Engineer: A lone tryptophan sits near the end of our target, a chemotaxis protein from Comamonadaceae.

The target sequence is: MNVLKTLILGGPLGLAHAVREARVARRLRRVATLMDRERALHREHMAQLRAELDALQSRQISSTARAASFWKGLS

The starting minibinder, 84 residues long, is: SSRRYLARIRRMIEEGRKKLERQRRDFSPAEVENLRSSLDQLERRTEEFSEEKFRRVRRRLREMIREVGPGDPRLERAAEEILD

The two are predicted to dock like this:
Amino acid sequence: MNVLKTLILGGPLGLAHAVREARVARRLRRVATLMDRERALHREHMAQLRAELDALQSRQISSTARAASFWKGLS
Amino acid sequence: SSRRYLARIRRMIEEGRKKLERQRRDFSPAEVENLRSSLDQLERRTEEFSEEKFRRVRRRLREMIREVGPGDPRLERAAEEILD
């Protein structure tokens, strides 16, 4: 909804409606921004967990051949 | 999805503990302890990640409720997306 269109159609009541709509739209954009930021942080934390798992398994593999066989069959 | 990945890791840990018990005779005592300790470490890191995720989700939901109010139906969808 365009604020100018609302003002033209509604006069003083149209102005109040347009202000309310703009406030709601701003708050929803803030929520969307918070969501995007949280998803990016979550992807980063997931990548860190995956890297830690890979490092742990690589360390065990390099220690003995039997340890490598142990991890290979899991999943 | 992090929910599915965490479930896969938890199954891997459980299967690993059972496999270690079946194959204990195939390993030296030092190897058994090292494998057990690695499984414990992986379990601890997985649960720490899950707890951090829950704390972040709870904090973020409180912020969103302040912005749009507790009755907005989009909050349930947002919570689902963050938890996934």

Analyst: Every structure and outcome here is computed, with no measured affinity behind it. Each variant is compared with the parent sequence, meaning the best design so far.

Engineer: What happens with Y5N in binder helix 1 and L35F in helix 2?

Analyst: The start has no reliable placement on the target, so neither residue has known contacts. The variant scores below it. It has no settled pose either, leaving the drop unexplained, and neither edit is kept.

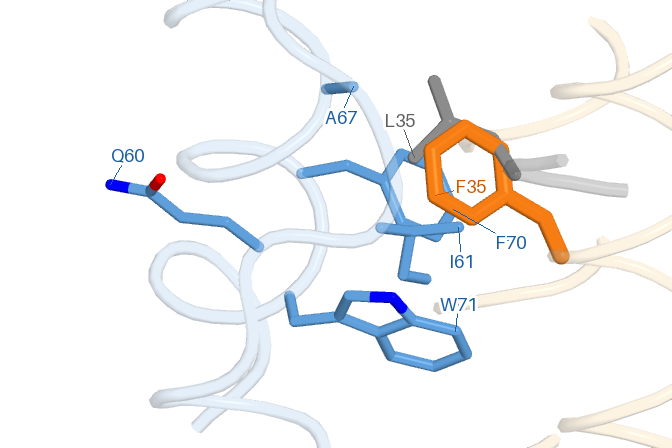
L35F is shown near target F70 and W71, with the old side chain gray, the new one orange and target residues blue. Throughout, dashed lines are the polar contacts of just the one model drawn; a bond that most other predictions lack is treated as absent in the text.

Engineer: And A78Y, in helix 3?

Analyst: The alanine likewise has no assignable partners. Predicted affinity is higher, and this becomes the parent sequence. The tyrosine rests against target M35 and E38, so its broad ring may supply an anchor that a methyl group cannot.

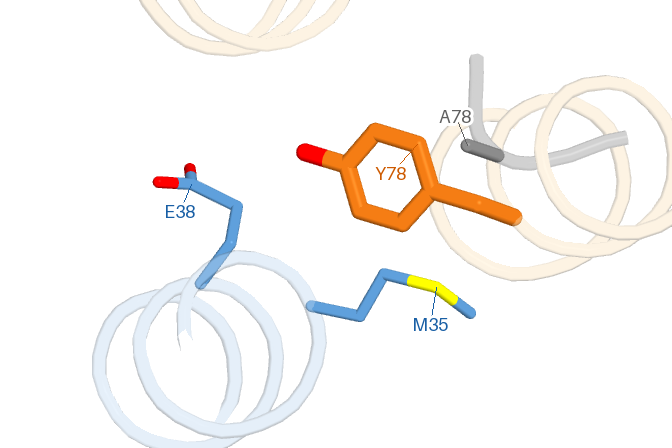
A78Y is shown with target M35 and E38.

Engineer: What about G16M, in helix 1?

Analyst: The glycine just grazes target F70 and L74. The modelled interaction gets much weaker, and the binder's placement becomes uncertain. There may be too little room for a long side chain here.

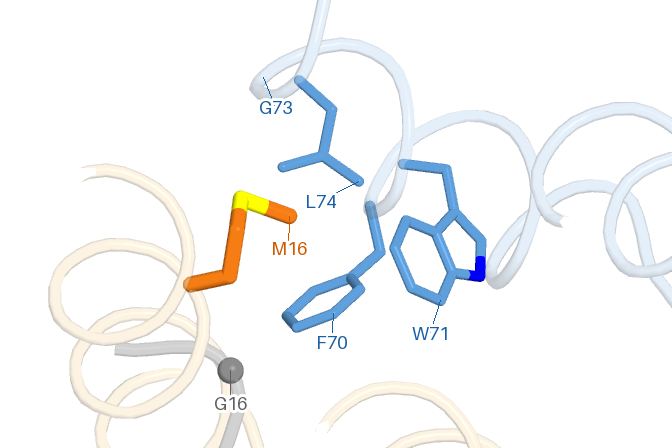
G16M appears beside target F70, W71 and L74.

Engineer: How does R56Q fare, in helix 2?

Analyst: The arginine lies against target E38 and H45, making a salt bridge to the first and a hydrogen bond to the second. The variant scores below the parent sequence and lacks a dependable pose. Shorter, neutral glutamine probably cannot replace that charge pairing.

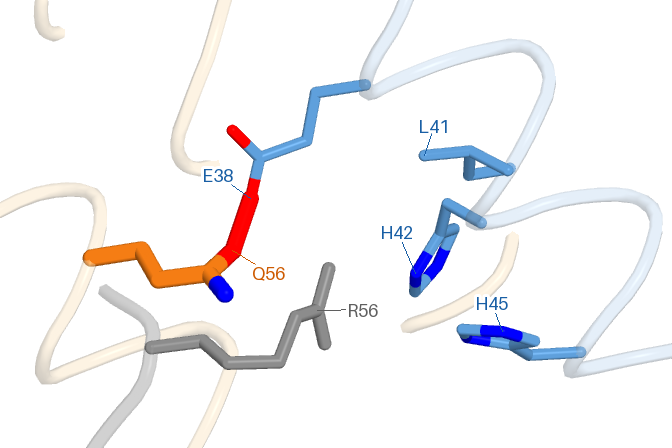
R56Q is drawn with target E38, H42 and H45.

Engineer: Suppose N34Y in helix 2 comes with R74Y in helix 3.

Analyst: The asparagine hydrogen-bonds to target Q60, and the arginine touches target L28. Predicted affinity is far lower. No clear binding arrangement remains, and the two edits' effects cannot be separated.

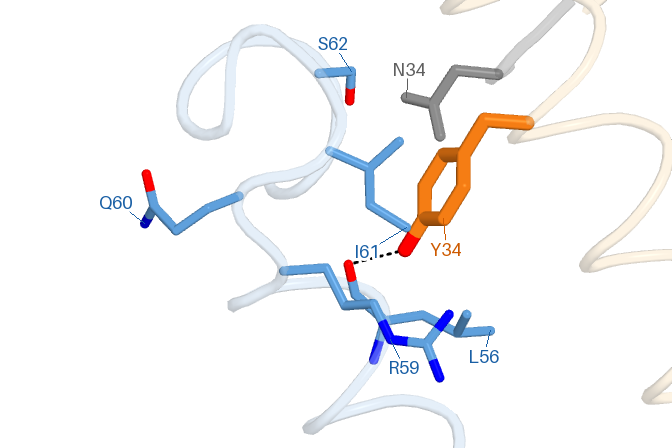
N34Y is shown near target R59 and Q60.

Engineer: What does R45H do, in helix 2?

Analyst: The arginine meets target E52 in a salt bridge. With histidine, the modelled interaction is much weaker and the pose unresolved. Histidine is shorter and mostly uncharged, so it is probably a poor partner for that glutamate.

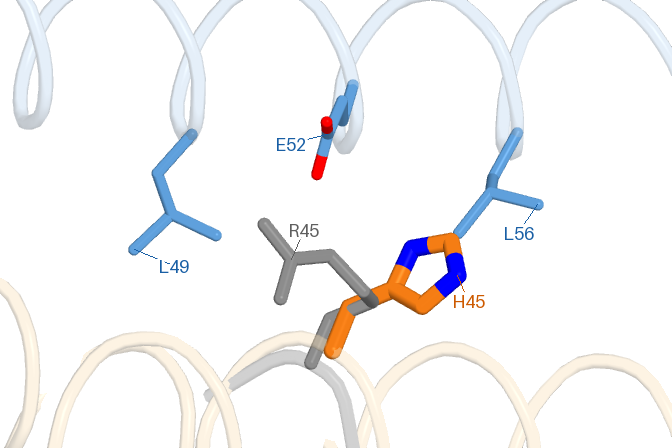
R45H appears with target L49, E52 and L56.

Engineer: And F49E, a turn along?

Analyst: The phenylalanine nestles among target H45, M46 and L49. This variant scores far below the parent sequence, with no trustworthy placement. Putting a charge against a largely nonpolar patch is likely costly.

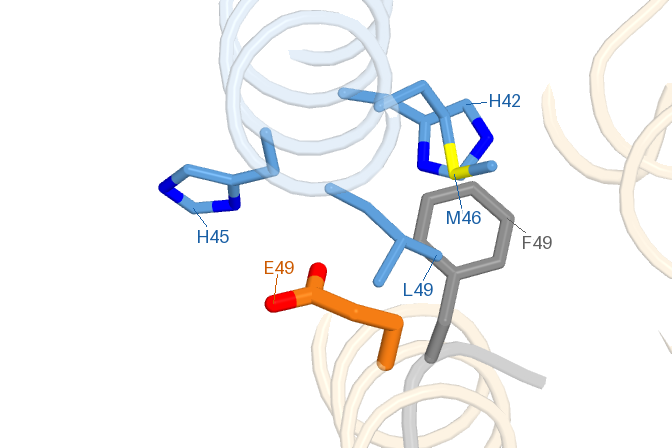
F49E is drawn beside target H45, M46 and L49.

Engineer: What about F27D, in the loop after helix 1?

Analyst: That ring leans on target R66 and F70. Predicted affinity is much lower, and the binder has no definite pose. Aspartate could in principle pair with the arginine, but the ring's packing seems to matter more.

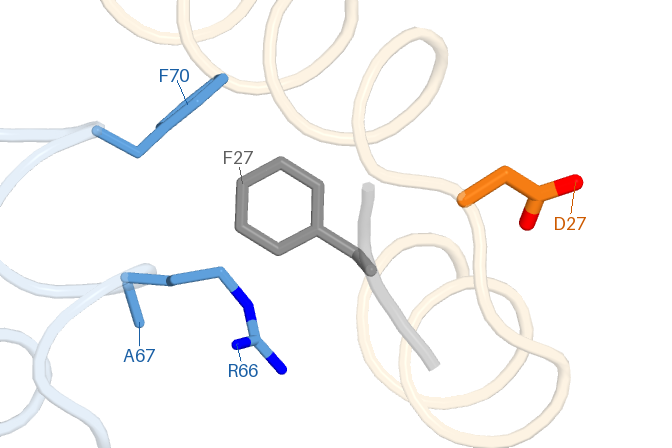
F27D, laid onto the earlier design's pose, is shown with target R66 and F70.

Engineer: How about S38A, in helix 2?

Analyst: The serine hydrogen-bonds to target Q60 and touches the target's tryptophan, W71. The modelled interaction gets much stronger, so S38A joins A78Y in the parent sequence. Alanine packs against both residues, though binder I82 loses target R39. Its nonpolar surface and preference for helices plausibly outweigh the lost hydrogen bond.

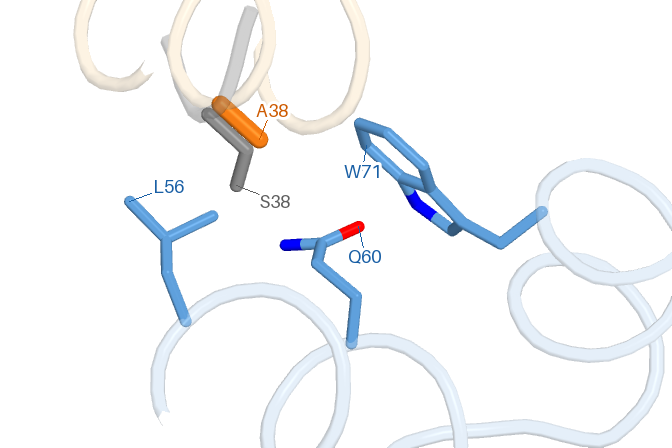
S38A appears with target L56, Q60 and W71.

Engineer: What comes of M12F, in helix 1?

Analyst: The methionine contacts target Q57 and L74. The variant scores far below the parent sequence. Phenylalanine reaches target W71 and L74, while binder Y5, N34 and L42 lose target L49, Q60 and W71, respectively. The rigid ring may push its neighbours out of position.

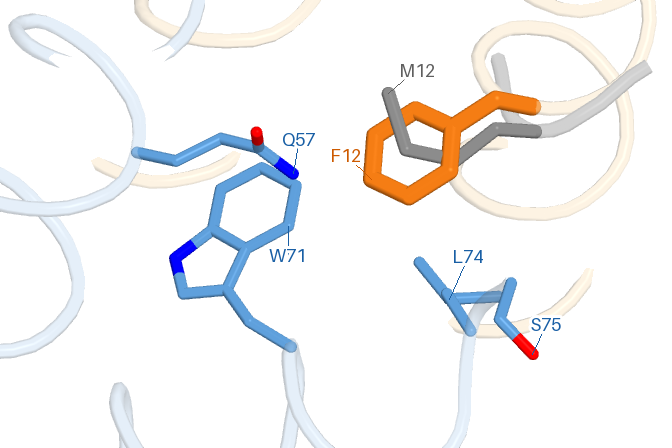
M12F is drawn with target Q57, W71 and L74.

Engineer: And L42I with R45Y, both in helix 2?

Analyst: The leucine touches target L53, L56 and W71, while the arginine spans target L49, E52 and L53. Predicted affinity is far lower. Isoleucine keeps the same partners, but tyrosine gives up L49 and the E52 salt bridge, and some packing elsewhere disappears. Lost charge would also fit R45H, although L42I could contribute.

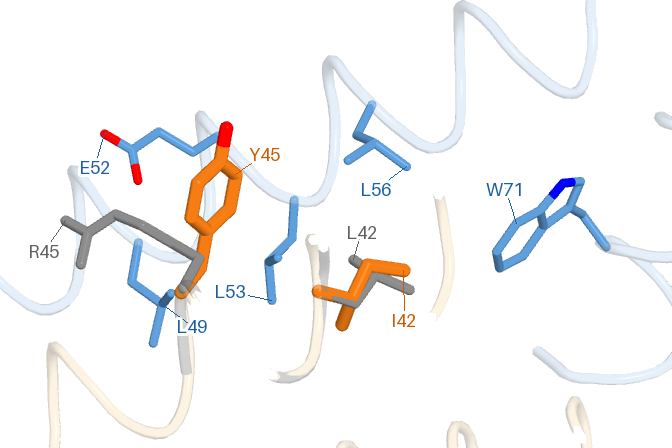
R45Y and L42I are shown with target E52, L53, L56 and W71.

Engineer: What does N34E do by itself?

Analyst: It replaces the asparagine bonded to target Q60, and the modelled interaction becomes much weaker. Glutamate bonds to target S63 instead, including its backbone. Other contacts appear too, but binder Y5 and I9 lose target L53, and binder M12 loses target Q57. The new bonds may come at the price of poorer packing.

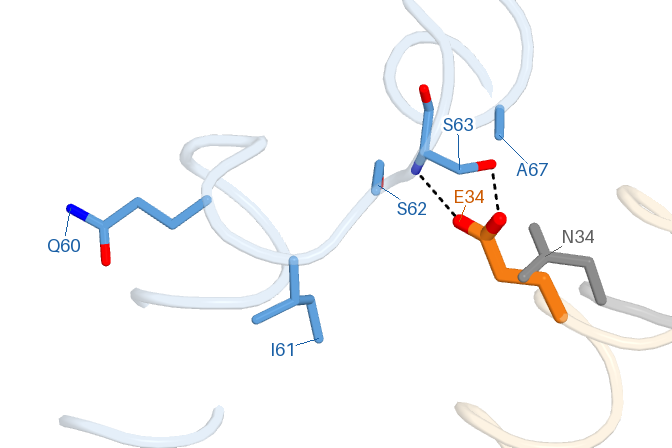
N34E appears near target Q60 and S63.

Engineer: How does Y5R turn out?

Analyst: In the current parent sequence, this tyrosine covers target M46, L49, R50 and L53. The variant scores far lower and cannot be placed reliably. Arginine probably suits neither the greasy patch nor the positive charge of target R50.

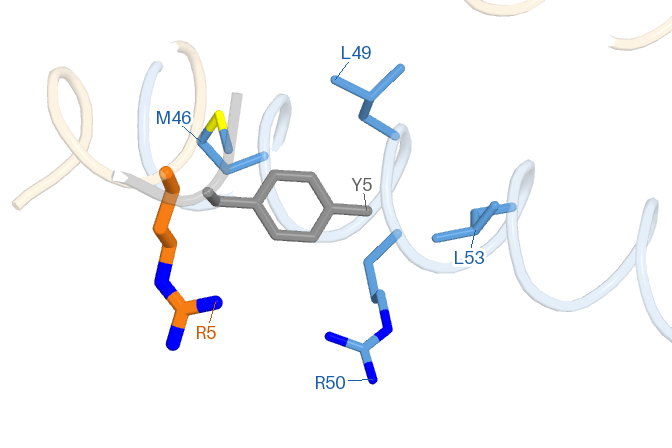
Y5R is drawn with target M46, L49, R50 and L53.

Engineer: And Y5L?

Analyst: The same tyrosine contacts are at stake. Predicted affinity is lower, though less sharply than with arginine. Leucine retains only target L49 and R50. Binder I9 gains target L49, but binder M12 and L42 lose contacts. A smaller nonpolar group seems only a partial substitute for the ring.

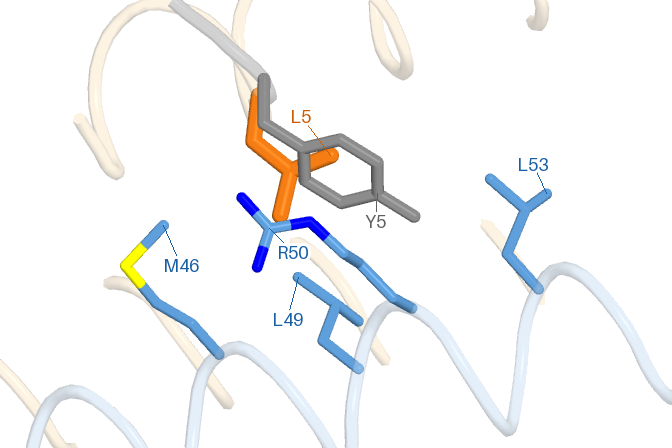
Y5L is shown beside target M46, L49, R50 and L53.

Engineer: Suppose R56Y is paired with I82V, in helix 3.

Analyst: The arginine links target E38 and H45, and the isoleucine touches target H42. Together the edits make the modelled interaction much weaker. Valine keeps H42, while tyrosine lies against H45 without the salt bridge or hydrogen bond. Binder N34 also loses target Q60. Missing charge would fit R56Q, but neither edit is isolated here.

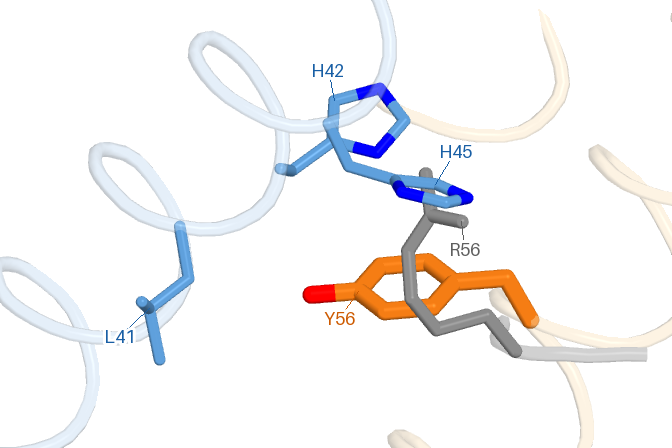
R56Y is shown with target L41, H42 and H45, the old binder laid onto the new pose.

Engineer: What about S28D in the loop with E63H in helix 2?

Analyst: The serine has no steady partner, and the glutamate only brushes target L34. The pair scores far below the parent sequence. Aspartate skims target R66 and histidine skims L34, while binder R56 and E67 lose packing against target E38 and R30, respectively. The edited residues' contacts do not explain so large a drop.

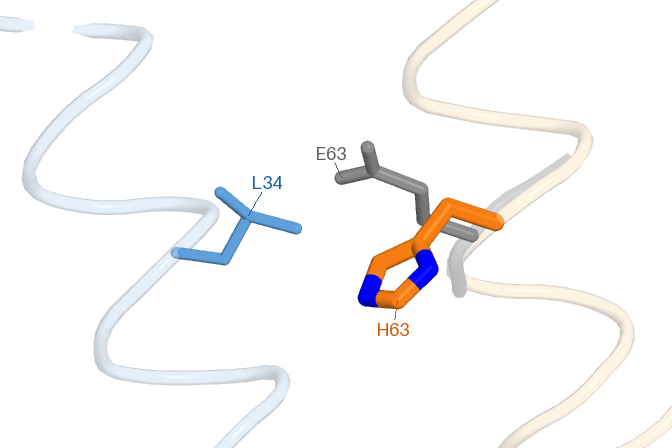
E63H appears beside target L34.

Engineer: And N34V with R74H?

Analyst: The original residues again engage target Q60 and L28. Predicted affinity is much lower, with no convincing pose. Valine's side chain cannot hydrogen-bond and fits helices poorly, which may matter, but R74H could share the blame.

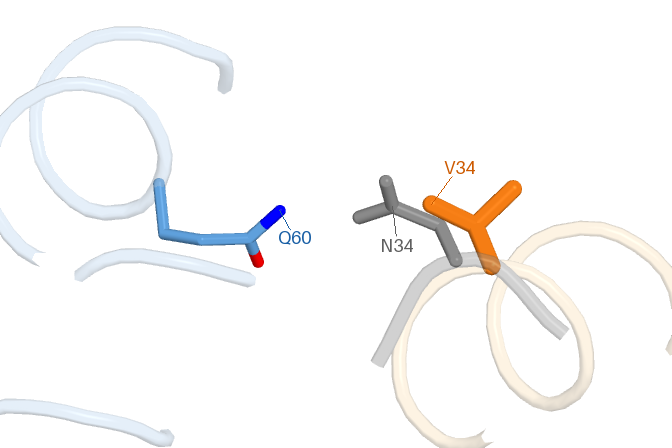
N34V, laid onto the earlier design's pose, is drawn with target Q60.

Engineer: What happens with R60E in helix 2 plus I82L?

Analyst: The arginine forms a salt bridge with target E38, and the isoleucine meets target H42. The variant scores above the parent sequence, and both edits are kept. Leucine now rests on target M35 and E38. Binder F49 and K53 gain target H42, and binder Y78 gains target V31, while a few other contacts lapse. The new glutamate sits close to like-charged E38, so repacking may outweigh some repulsion. Neither edit can be credited alone.

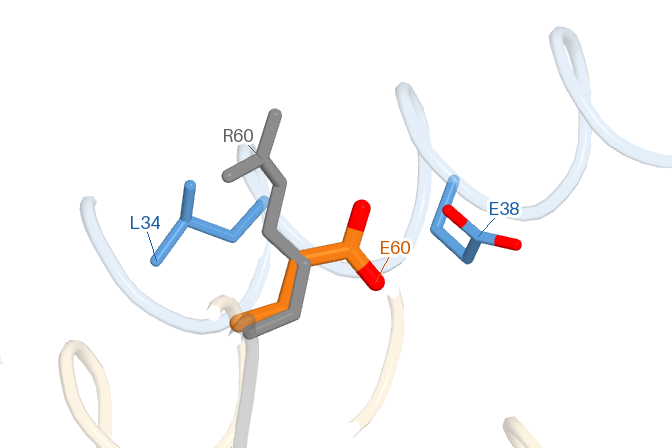
R60E is shown with target L34 and E38.

Engineer: Which design is best overall?

Analyst: The one carrying S38A, R60E, A78Y and I82L, whose predicted affinity is far higher than the start's and whose interface is confidently modelled.

Its sequence is: SSRRYLARIRRMIEEGRKKLERQRRDFSPAEVENLRSALDQLERRTEEFSEEKFRRVRRELREMIREVGPGDPRLERYAEELLD

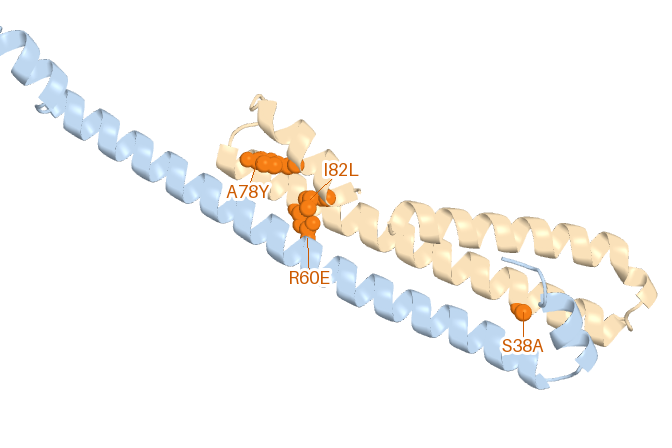
The final complex shows the target in pale blue and the binder in pale orange, with side chains that differ from the start as orange spheres.

Engineer: So what does this target want from a binder?

Analyst: The predictions favor a long nonpolar face flanked by charge pairs. Around target F70 and W71, that means binder F27, L35 and L42, with flexible M12, small A38 and tiny G16, while binder N34 hydrogen-bonds to target Q60. The target stretch from M46 to L53 suits the rings of binder Y5 and F49, and the patch around target M35 takes binder Y78 and L82. Arginines at binder positions 45 and 56 pair with target E52 and E38.

They disfavor replacing the interface rings with charges, removing those two arginines, or adding bulk at binder positions 12 and 16. Beside the target's tryptophan, they prefer a small nonpolar side chain even at the cost of a hydrogen bond.